Target, a response regulator from Agathobacter: MRVLNIEDDTFKHNDICKALSGCGIKDIEWSNNLADGWKQIKNSIDSNNPYDLIITDMYYPDEPGGREEQSGDVLIDRVIKNKITIPVILCSSVNLKYPEIYGCVYYSRERNWEADMQKLVNSLVAG

Starting nanobody binder, numbered sequentially rather than by an antibody scheme: QVQLVESGGGSAQPGGSLRLSCAVSGSTSNIYLMGWFRQAPGKQRELVARILSTGDRTNYADSVKGRFTISRDNGWNTVYLQSNSLKPEDSAVYYCNVEALSEEPGDEDTYWGQGTQVTVSS

Predicted complex (target, then binder):
Amino acid sequence: MRVLNIEDDTFKHNDICKALSGCGIKDIEWSNNLADGWKQIKNSIDSNNPYDLIITDMYYPDEPGGREEQSGDVLIDRVIKNKITIPVILCSSVNLKYPEIYGCVYYSRERNWEADMQKLVNSLVAG
Amino acid sequence: QVQLVESGGGSAQPGGSLRLSCAVSGSTSNIYLMGWFRQAPGKQRELVARILSTGDRTNYADSVKGRFTISRDNGWNTVYLQSNSLKPEDSAVYYCNVEALSEEPGDEDTYWGQGTQVTVSS
């Protein structure tokens, strides 16, 4: 399973990688902004080696080195509008409902968000 | 292609309001995102607000949240920015921006208007 994580917080990225390792997933690529993450998604499709899963935060810069914006909304909108069928998990520190995508994980170090993530990921492997 | 014309700019007093409009013409069936950016002299262009097609969601810069409202018509032919409680720091050239589906790998088709000046007196 080939995963792209779009996240500008290094600690949260490492936490997500640890949770995915618990599912036996080792192939995790990282992007910290919208422009690069979107380019990686398109390149994966164009090279006929698409990601199997996209994990996105809600807030990260539009461009490298930029100010944090609500870029996760734009990423999701682009994926849906371009009819990209790769499952998307929104992993956010705000407890959001996003019915248009595969799933949402409420990320908080005071709760077992890892179990929620692993449940969603394991359902993709089983299905 | 897509053509954008902004209107509704001008002068306002602090605490006043302006309603910006952006008329979109051309191939509008492929538009899925509209927004407003602004640029003050000597500053980089910054996001003000976006409206997205998925879930009709909106994004706002922190500096305008609660004061500005973005909206659109059903046909994606016009995007609006209702700018309330204006402050001198809102003075800038405001640009309309749209994204449309692209056939080229790697890039979005992004279109920009010519800009409309907003000036809030101190």
């Amino acid at each position: 399973m080939r995963v792209l994580n779009i996240e500008d917080d290094t600690f949260k990225h490492n936490d997500i990688c640890k949770a995915l390792s618990g599912c036996g997933i080792k192939d995790i690529e990282w992007s910290n902004n919208l422009a690069d993450g979107w380019k990686q998604i398109k390149n994966s499709i164009d090279s006929n080696n698409p990601y199997d899963l996209i994990i996105t935060d809600m807030y990260y810069p539009d461009e490298p080195g930029g100010r944090e914006e609500q870029s996760g909304d734009v990423l999701i909108d682009r994926v849906i509008k371009n009819k990209i069928t790769i499952p998307v998990i929104l992993c956010s520190s705000v407890n959001l409902k996003y019915p248009e995508i595969y799933g949402c994980v409420y990320y908080s170090r005071e709760r077992n968000w890892e179990a929620d993530m692993q449940k969603l990921v394991n359902s993709l492997v089983a299905g | 292609q897509v053509q954008l014309v902004e209107s509704g700019g001008g002068s306002a007093q602090p605490g006043g309001s302006l309603r910006l409009s952006c008329a979109v013409s051309g191939s509008t069936s492929n538009i899925y995102l509209m927004g407003w950016f602004r640029q003050a002299p000597g500053k980089q262009r910054e996001l003000v607000a976006r409206i997205l097609s998925t879930g009709d969601r909106t994004n706002y810069a922190d500096s305008v949240k609660g004061r500005f409202t973005i909206s659109r018509d059903n046909g994606w032919n016009t995007v609006y920015l209702q700018s309330n409680s204006l402050k001198p720091e809102d003075s800038a050239v405001y640009y309309c921006n749209v994204e449309a589906l692209s056939e080229e790998p790697g890039d979005e088709d992004t279109y920009w208007g010519q800009g409309t000046q907003v000036t809030v007196s101190s």

All structures and effects on binding described here are computed predictions, not measurements.

## Trial 1: positions 50 and 54

The starting design, the first template, receives Arg50→Thr and Thr54→Tyr in CDR2. Arg50 salt-bridges target Asp62 and touches Val74; Thr54 hydrogen-bonds to target Asp77 and touches Glu100. The variant's predicted affinity is far lower than the template's. No reliable binding mode emerges, and the two effects cannot be separated.

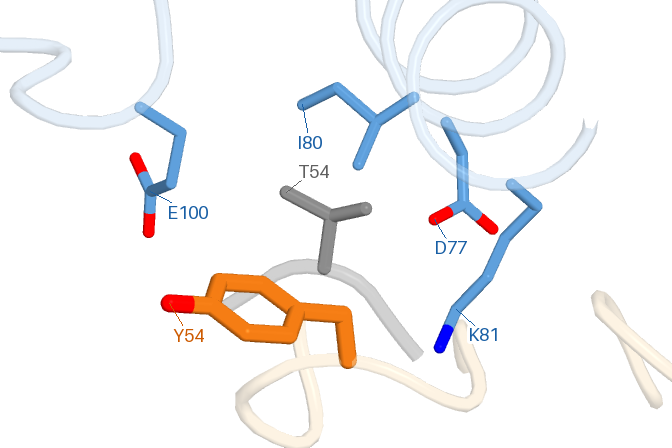
Thr54→Tyr on the template's pose, with the old side chain gray, the new one orange, and target Asp77, Ile80, Lys81 and Glu100 blue. These views use one predicted model apiece and draw its polar contacts as dashes; the discussion ignores those that don't recur across predictions.

## Trial 2: positions 33 and 99

Leu33→Tyr alters a CDR1 contact with target Val74, while Glu99→Tyr replaces the CDR3 salt-bridge partner of target Arg78. Predicted binding heads sharply downward. The complex is uncertain; added bulk, lost charge or both may be responsible.

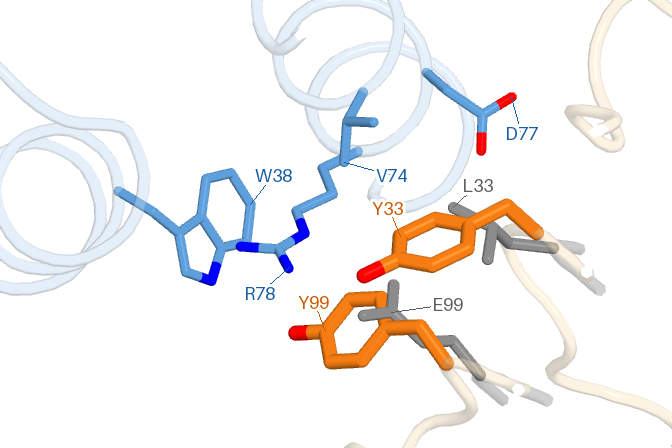
Leu33→Tyr and Glu99→Tyr with target Trp38, Val74, Asp77 and Arg78.

## Trial 3: position 33

Leu33→His changes only the leucine resting against target Val74. Modelled binding strength shrinks greatly. The binder has no dependable placement, but a polar ring is plausibly a poor partner for valine's methyl groups.

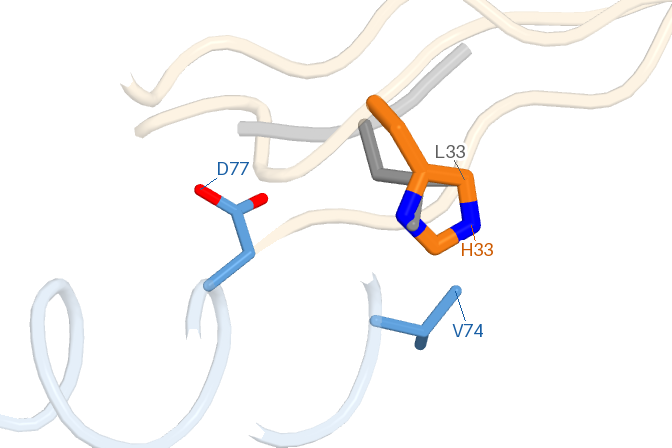
Leu33→His beside target Val74 and Asp77.

## Trial 4: positions 52 and 59

CDR2 takes Leu52→His and Asn59→His. Leu52 lies against target Asp73, Val74 and Asp77; Asn59 touches target Gln70 and hydrogen-bonds to Asp73. Predicted affinity decreases steeply. With no trustworthy structure, either substitution could be the cause.

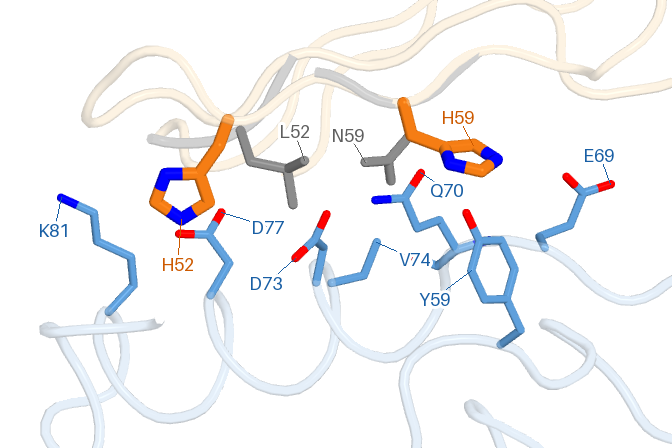
Leu52→His and Asn59→His on the template's pose, near target Gln70, Asp73, Val74 and Asp77.

## Trial 5: position 59

Asn59→His now comes alone, replacing the amide bonded to target Asp73. The prediction is a large loss in affinity. This change suffices to leave the pose unresolved, perhaps because the larger ring cannot reproduce asparagine's hydrogen-bond geometry.

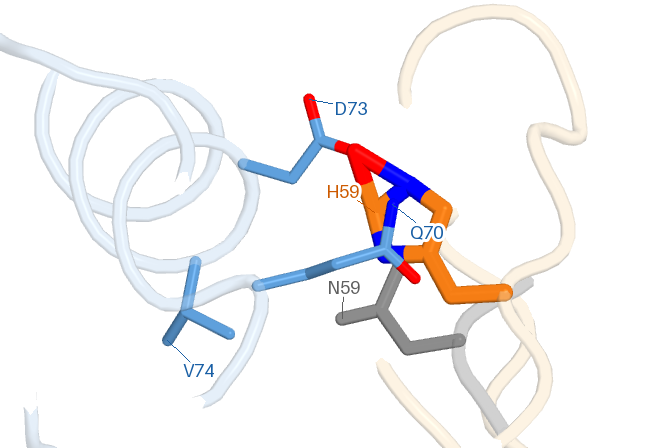
Asn59→His with target Gln70, Asp73 and Val74.

## Trial 6: positions 106 and 108

Gly106→Trp and Glu108→Leu replace two CDR3 residues that lack consistent contact with the target. Predicted affinity is higher, and this variant becomes the template.

Trp106 meets target Ile45, Asn82 and Ile84, while Leu108 settles against target Trp38 and Arg78. Between them, binder Asp107 gains a salt bridge to target Lys42. The pair probably helps by covering a largely nonpolar patch, though each change's share is unknown.

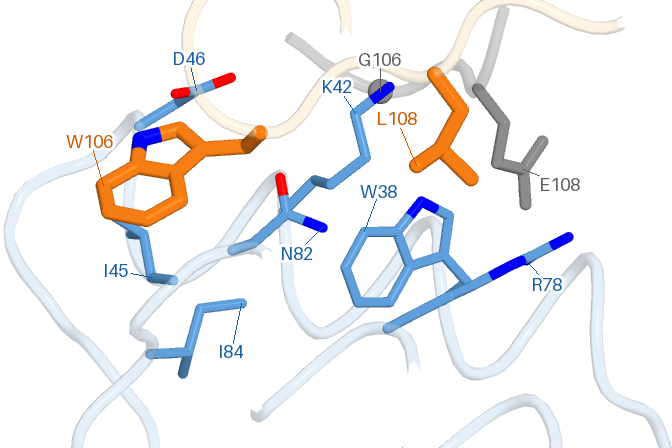
Gly106→Trp and Glu108→Leu, with the old binder overlaid on the new pose, near target Trp38, Ile45, Arg78, Asn82 and Ile84.

## Trial 7: position 32

Tyr32→Arg replaces a CDR1 ring lying against target Asp77, Arg78 and Lys81. The direction for computed binding is steeply downward. Arg32 salt-bridges target Asp77 but sits close to the positive Arg78. Binder Ser53 also loses its backbone hydrogen bond to target Asp77, and binder Thr54 its contact with target Ile80. Repulsion and disturbed neighbours likely outweigh the new bridge.

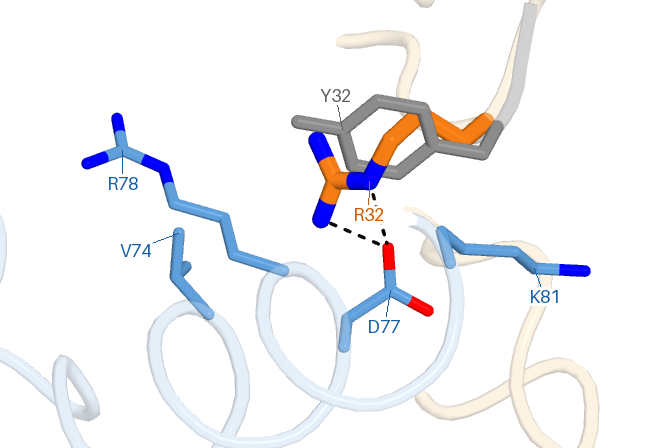
Tyr32→Arg among target Val74, Asp77, Arg78 and Lys81.

## Trial 8: position 54

Thr54→Ser removes a methyl group from a residue that hydrogen-bonds to target Asp77 and, in this template, touches Ile80 and Glu100. Predicted binding strength shrinks drastically.

Ser54 keeps the hydrogen bonds but reaches neither target Ile80 nor Glu100. Binder Ser53 loses its backbone bond to target Asp77, although binder Arg57 gains a hydrogen bond to target Tyr98. The methyl's packing appears to matter.

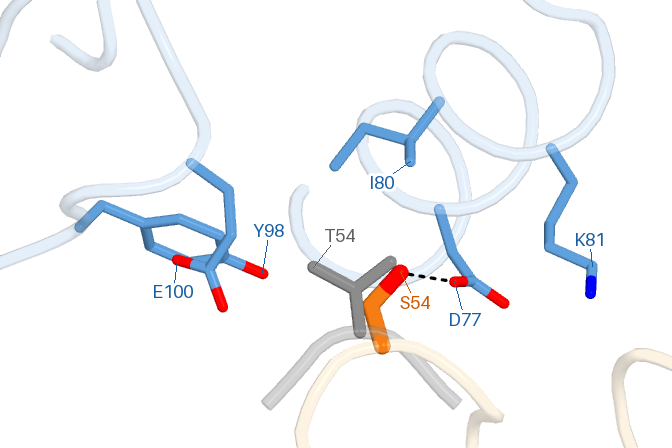
Thr54→Ser with target Asp77, Ile80, Tyr98 and Glu100.

## Trial 9: position 54

Thr54→Ile trades the hydroxyl bonded to target Asp77 for an ethyl group. Predicted affinity increases, and Ile54 joins the template. It gives up the side-chain hydrogen bond but keeps the backbone one, along with packing against target Asp77, Ile80 and Glu100. Branched nonpolar bulk seems more valuable here than a hydroxyl.

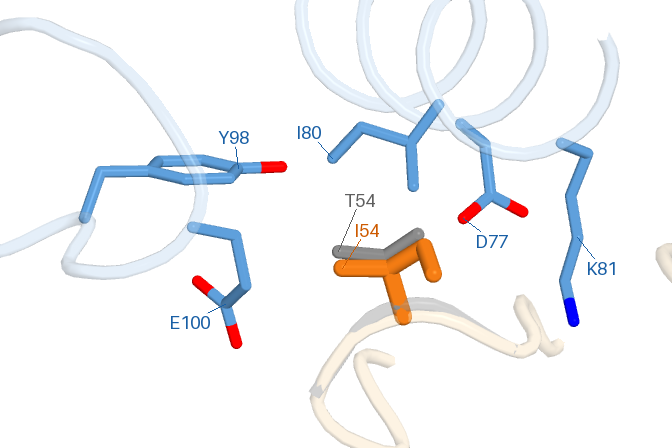
Thr54→Ile with target Asp77, Ile80, Lys81 and Glu100.

## Trial 10: positions 53 and 106

Ser53→Arg accompanies Trp106→Leu. Ser53 hydrogen-bonds to target Asp77 through backbone and side chain; Trp106 covers target Lys42, Ile45, Asn82 and Ile84. The computed result is a large loss in affinity.

Leu106 keeps those partners. Arg53 loses the bonds and approaches the like-charged target Lys81, and binder Ile54 loses its backbone bond too, making Arg53 the likelier cause.

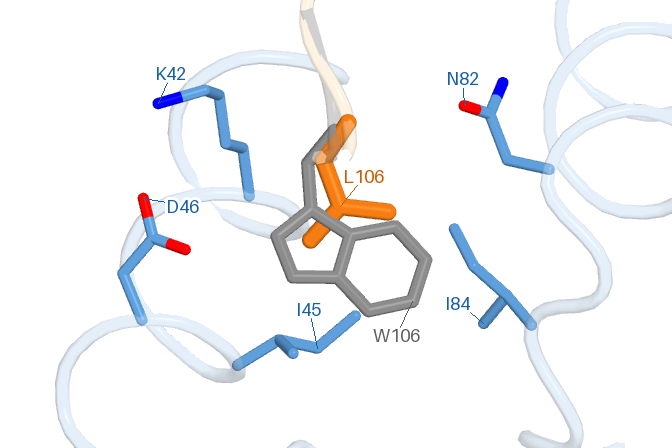
Trp106→Leu with target Lys42, Ile45, Asn82 and Ile84.

## Trial 11: position 53

Ser53→Arg alone replaces the serine bonded to target Asp77. Expected affinity is far lower than the template's. No convincing pose remains. Arginine is thus enough for the drop, probably because it is too long to bond as serine does and brings positive charge near target Lys81.

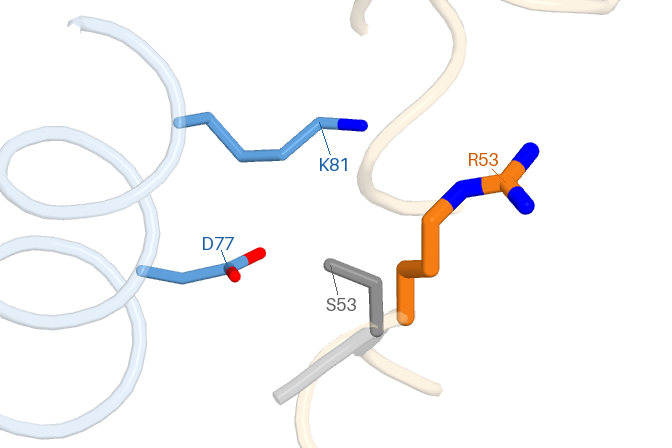
Ser53→Arg beside target Asp77 and Lys81.

## Trial 12: position 54

Ile54→Phe enlarges the side chain touching target Asp77, Ile80 and Glu100. Predicted binding moves strongly downward. Phe54 keeps the backbone bond but contacts target Lys81 instead of Glu100, while binder Leu101 parts from target Asn82. The ring may be too large to sit as isoleucine does.

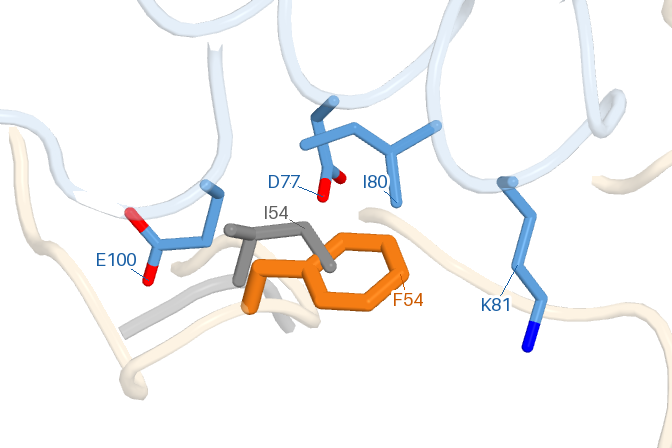
Ile54→Phe with target Asp77, Ile80, Lys81 and Glu100.

## Trial 13: positions 33 and 50

Leu33→Phe and Arg50→Lys alter two neighbours of target Val74, the arginine also pairing with target Asp62. Modelled binding strength falls steeply. Placement is uncertain. Lysine preserves the charge, so its shorter reach, the ring's bulk or both may be at fault.

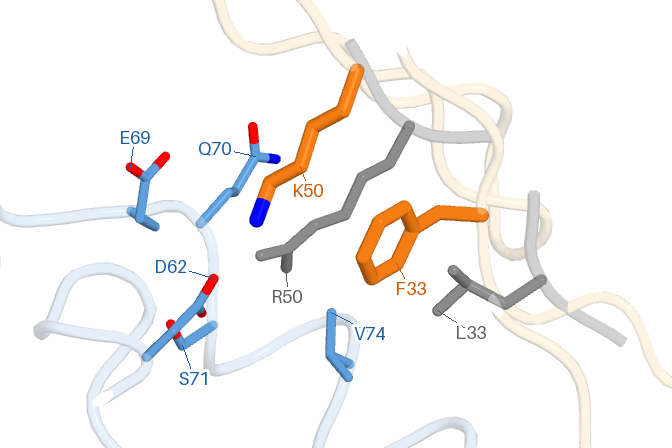
Leu33→Phe and Arg50→Lys near target Asp62, Glu69 and Val74.

## Trial 14: positions 106 and 107

CDR3 takes Trp106→Ile and Asp107→Gly. Trp106 covers target Lys42, Ile45, Asn82 and Ile84; binder Asp107 by now only grazes target Lys42 and Asn82. Predicted affinity increases, and both changes enter the template.

Ile106 contacts target Trp38, Lys42, Ile45 and Ile84, with a backbone hydrogen bond to Lys42. Gly107 makes a backbone bond to target Asn82, and binder Glu104 gains a salt bridge to target Lys42. Together, a smaller side chain and a flexible glycine may let the loop settle closer.

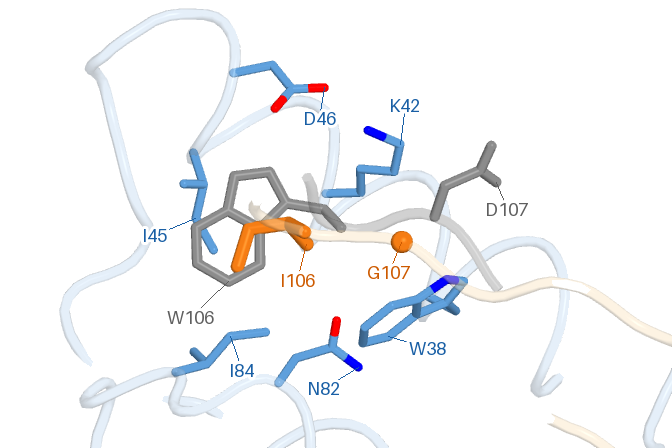
Trp106→Ile and Asp107→Gly with target Trp38, Lys42, Ile45, Asn82 and Ile84.

## Trial 15: positions 52 and 57

Leu52→Ala and Arg57→Ala shorten two CDR2 side chains. Leu52 touches target Asp73, Val74 and Asp77; Arg57 leans on target Tyr98 and salt-bridges Glu100. The prediction is a heavy loss in affinity. The binder adopts a different pose, with both alanines against target Phe11, suggesting that one or both original side chains help anchor it.

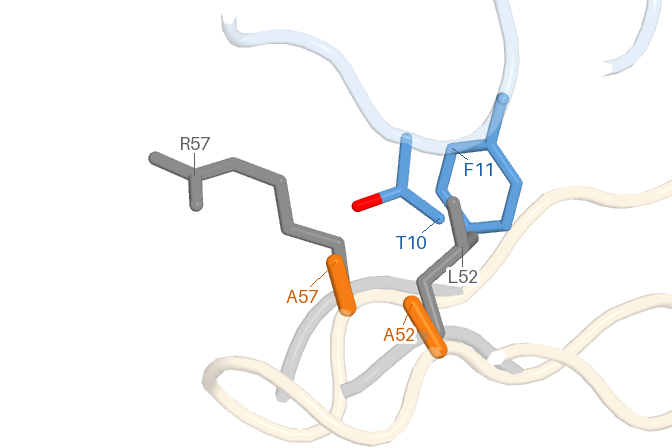
Leu52→Ala and Arg57→Ala, with the old binder overlaid on the new pose, near target Thr10 and Phe11.

## Trial 16: positions 52 and 105

Leu52→Phe enlarges the residue against target Asp73, Val74 and Asp77, while Pro105→Leu replaces one that brushes target Asn82. Predicted affinity is lower than the template's. Both positions keep their partners, but binder Ser53 and Ile54 lose their backbone bonds to target Asp77, possibly because the ring displaces CDR2.

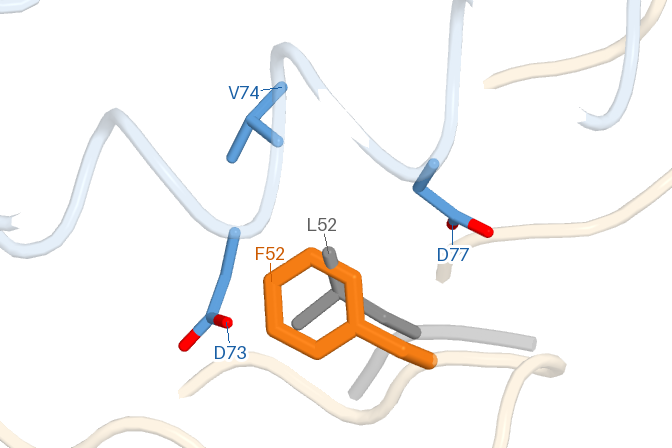
Leu52→Phe with target Asp73, Val74 and Asp77.

## Trial 17: position 50

Arg50→Leu replaces the side chain that pairs with target Asp62 and touches Val74. Computed binding turns sharply downward. No reliable complex emerges. Alongside the threonine and lysine variants, this single change suggests a need for arginine's charge, and perhaps its reach.

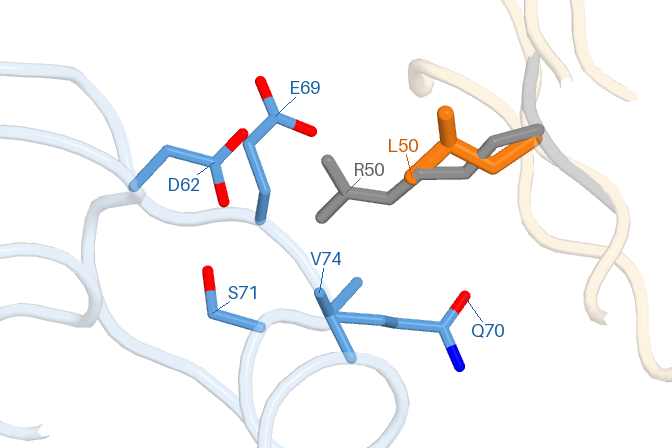
Arg50→Leu on the template's pose, near target Asp62, Glu69 and Val74.

## Trial 18: positions 99 and 106

Glu99→Thr removes the charge paired with target Arg78, and Ile106→Val trims the residue against target Trp38, Lys42, Ile45 and Ile84. Predicted binding strength shrinks greatly. The pose is unresolved. The lost salt bridge is a plausible cause, as in trial 2, but neither trial isolates it.

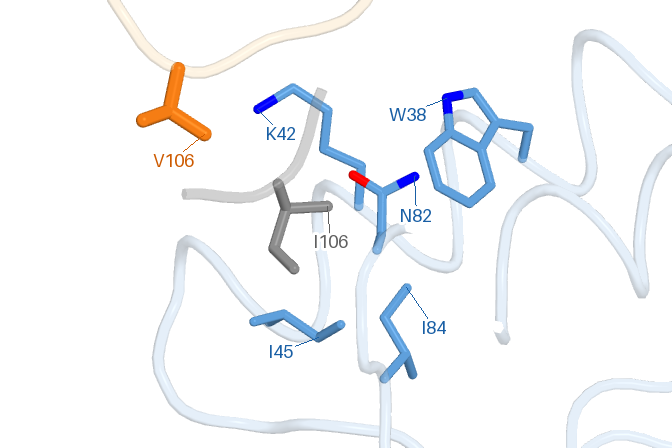
Ile106→Val on the template's pose, near target Trp38, Lys42, Ile45 and Ile84.

## The resulting design

The best design comes from trial 14. It carries Thr54→Ile, Gly106→Ile, Asp107→Gly and Glu108→Leu, has a confidently modelled interface, and is predicted to bind far better than the starting nanobody.

Final sequence: QVQLVESGGGSAQPGGSLRLSCAVSGSTSNIYLMGWFRQAPGKQRELVARILSIGDRTNYADSVKGRFTISRDNGWNTVYLQSNSLKPEDSAVYYCNVEALSEEPIGLDTYWGQGTQVTVSS

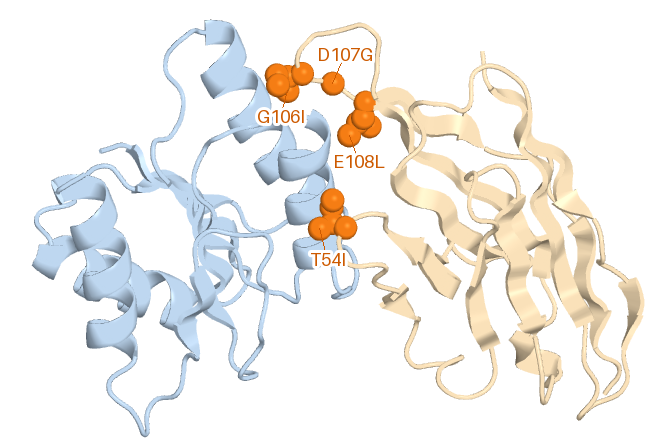
The whole final complex, with the target pale blue, the binder pale orange, and side chains that differ from the start as orange spheres.

## What the predictions favor

In CDR2, the predictions favor a close fit around target Asp77: leucine at binder position 52, a small hydrogen-bonding serine at 53, and a branched, medium-sized isoleucine at 54. In CDR1, they favor Tyr32 against target Arg78 and Lys81, and aliphatic Leu33 on target Val74.

Among polar contacts, single changes support keeping binder Arg50 for target Asp62 and binder Asn59 for target Asp73. The salt bridges from binder Arg57 and Glu99 to target Glu100 and Arg78, respectively, also look useful, though only paired changes test them.

In CDR3, again on paired evidence, the predictions favor nonpolar side chains at 106 and 108 over target Trp38, Ile45 and Ile84, with a glycine between them and backbone hydrogen bonds to target Lys42 and Asn82.

They argue against arginine at binder positions 32 and 53, near the target's positive charges; against rings at 33, 52, 54 and 59; and against shrinking position 54 to serine.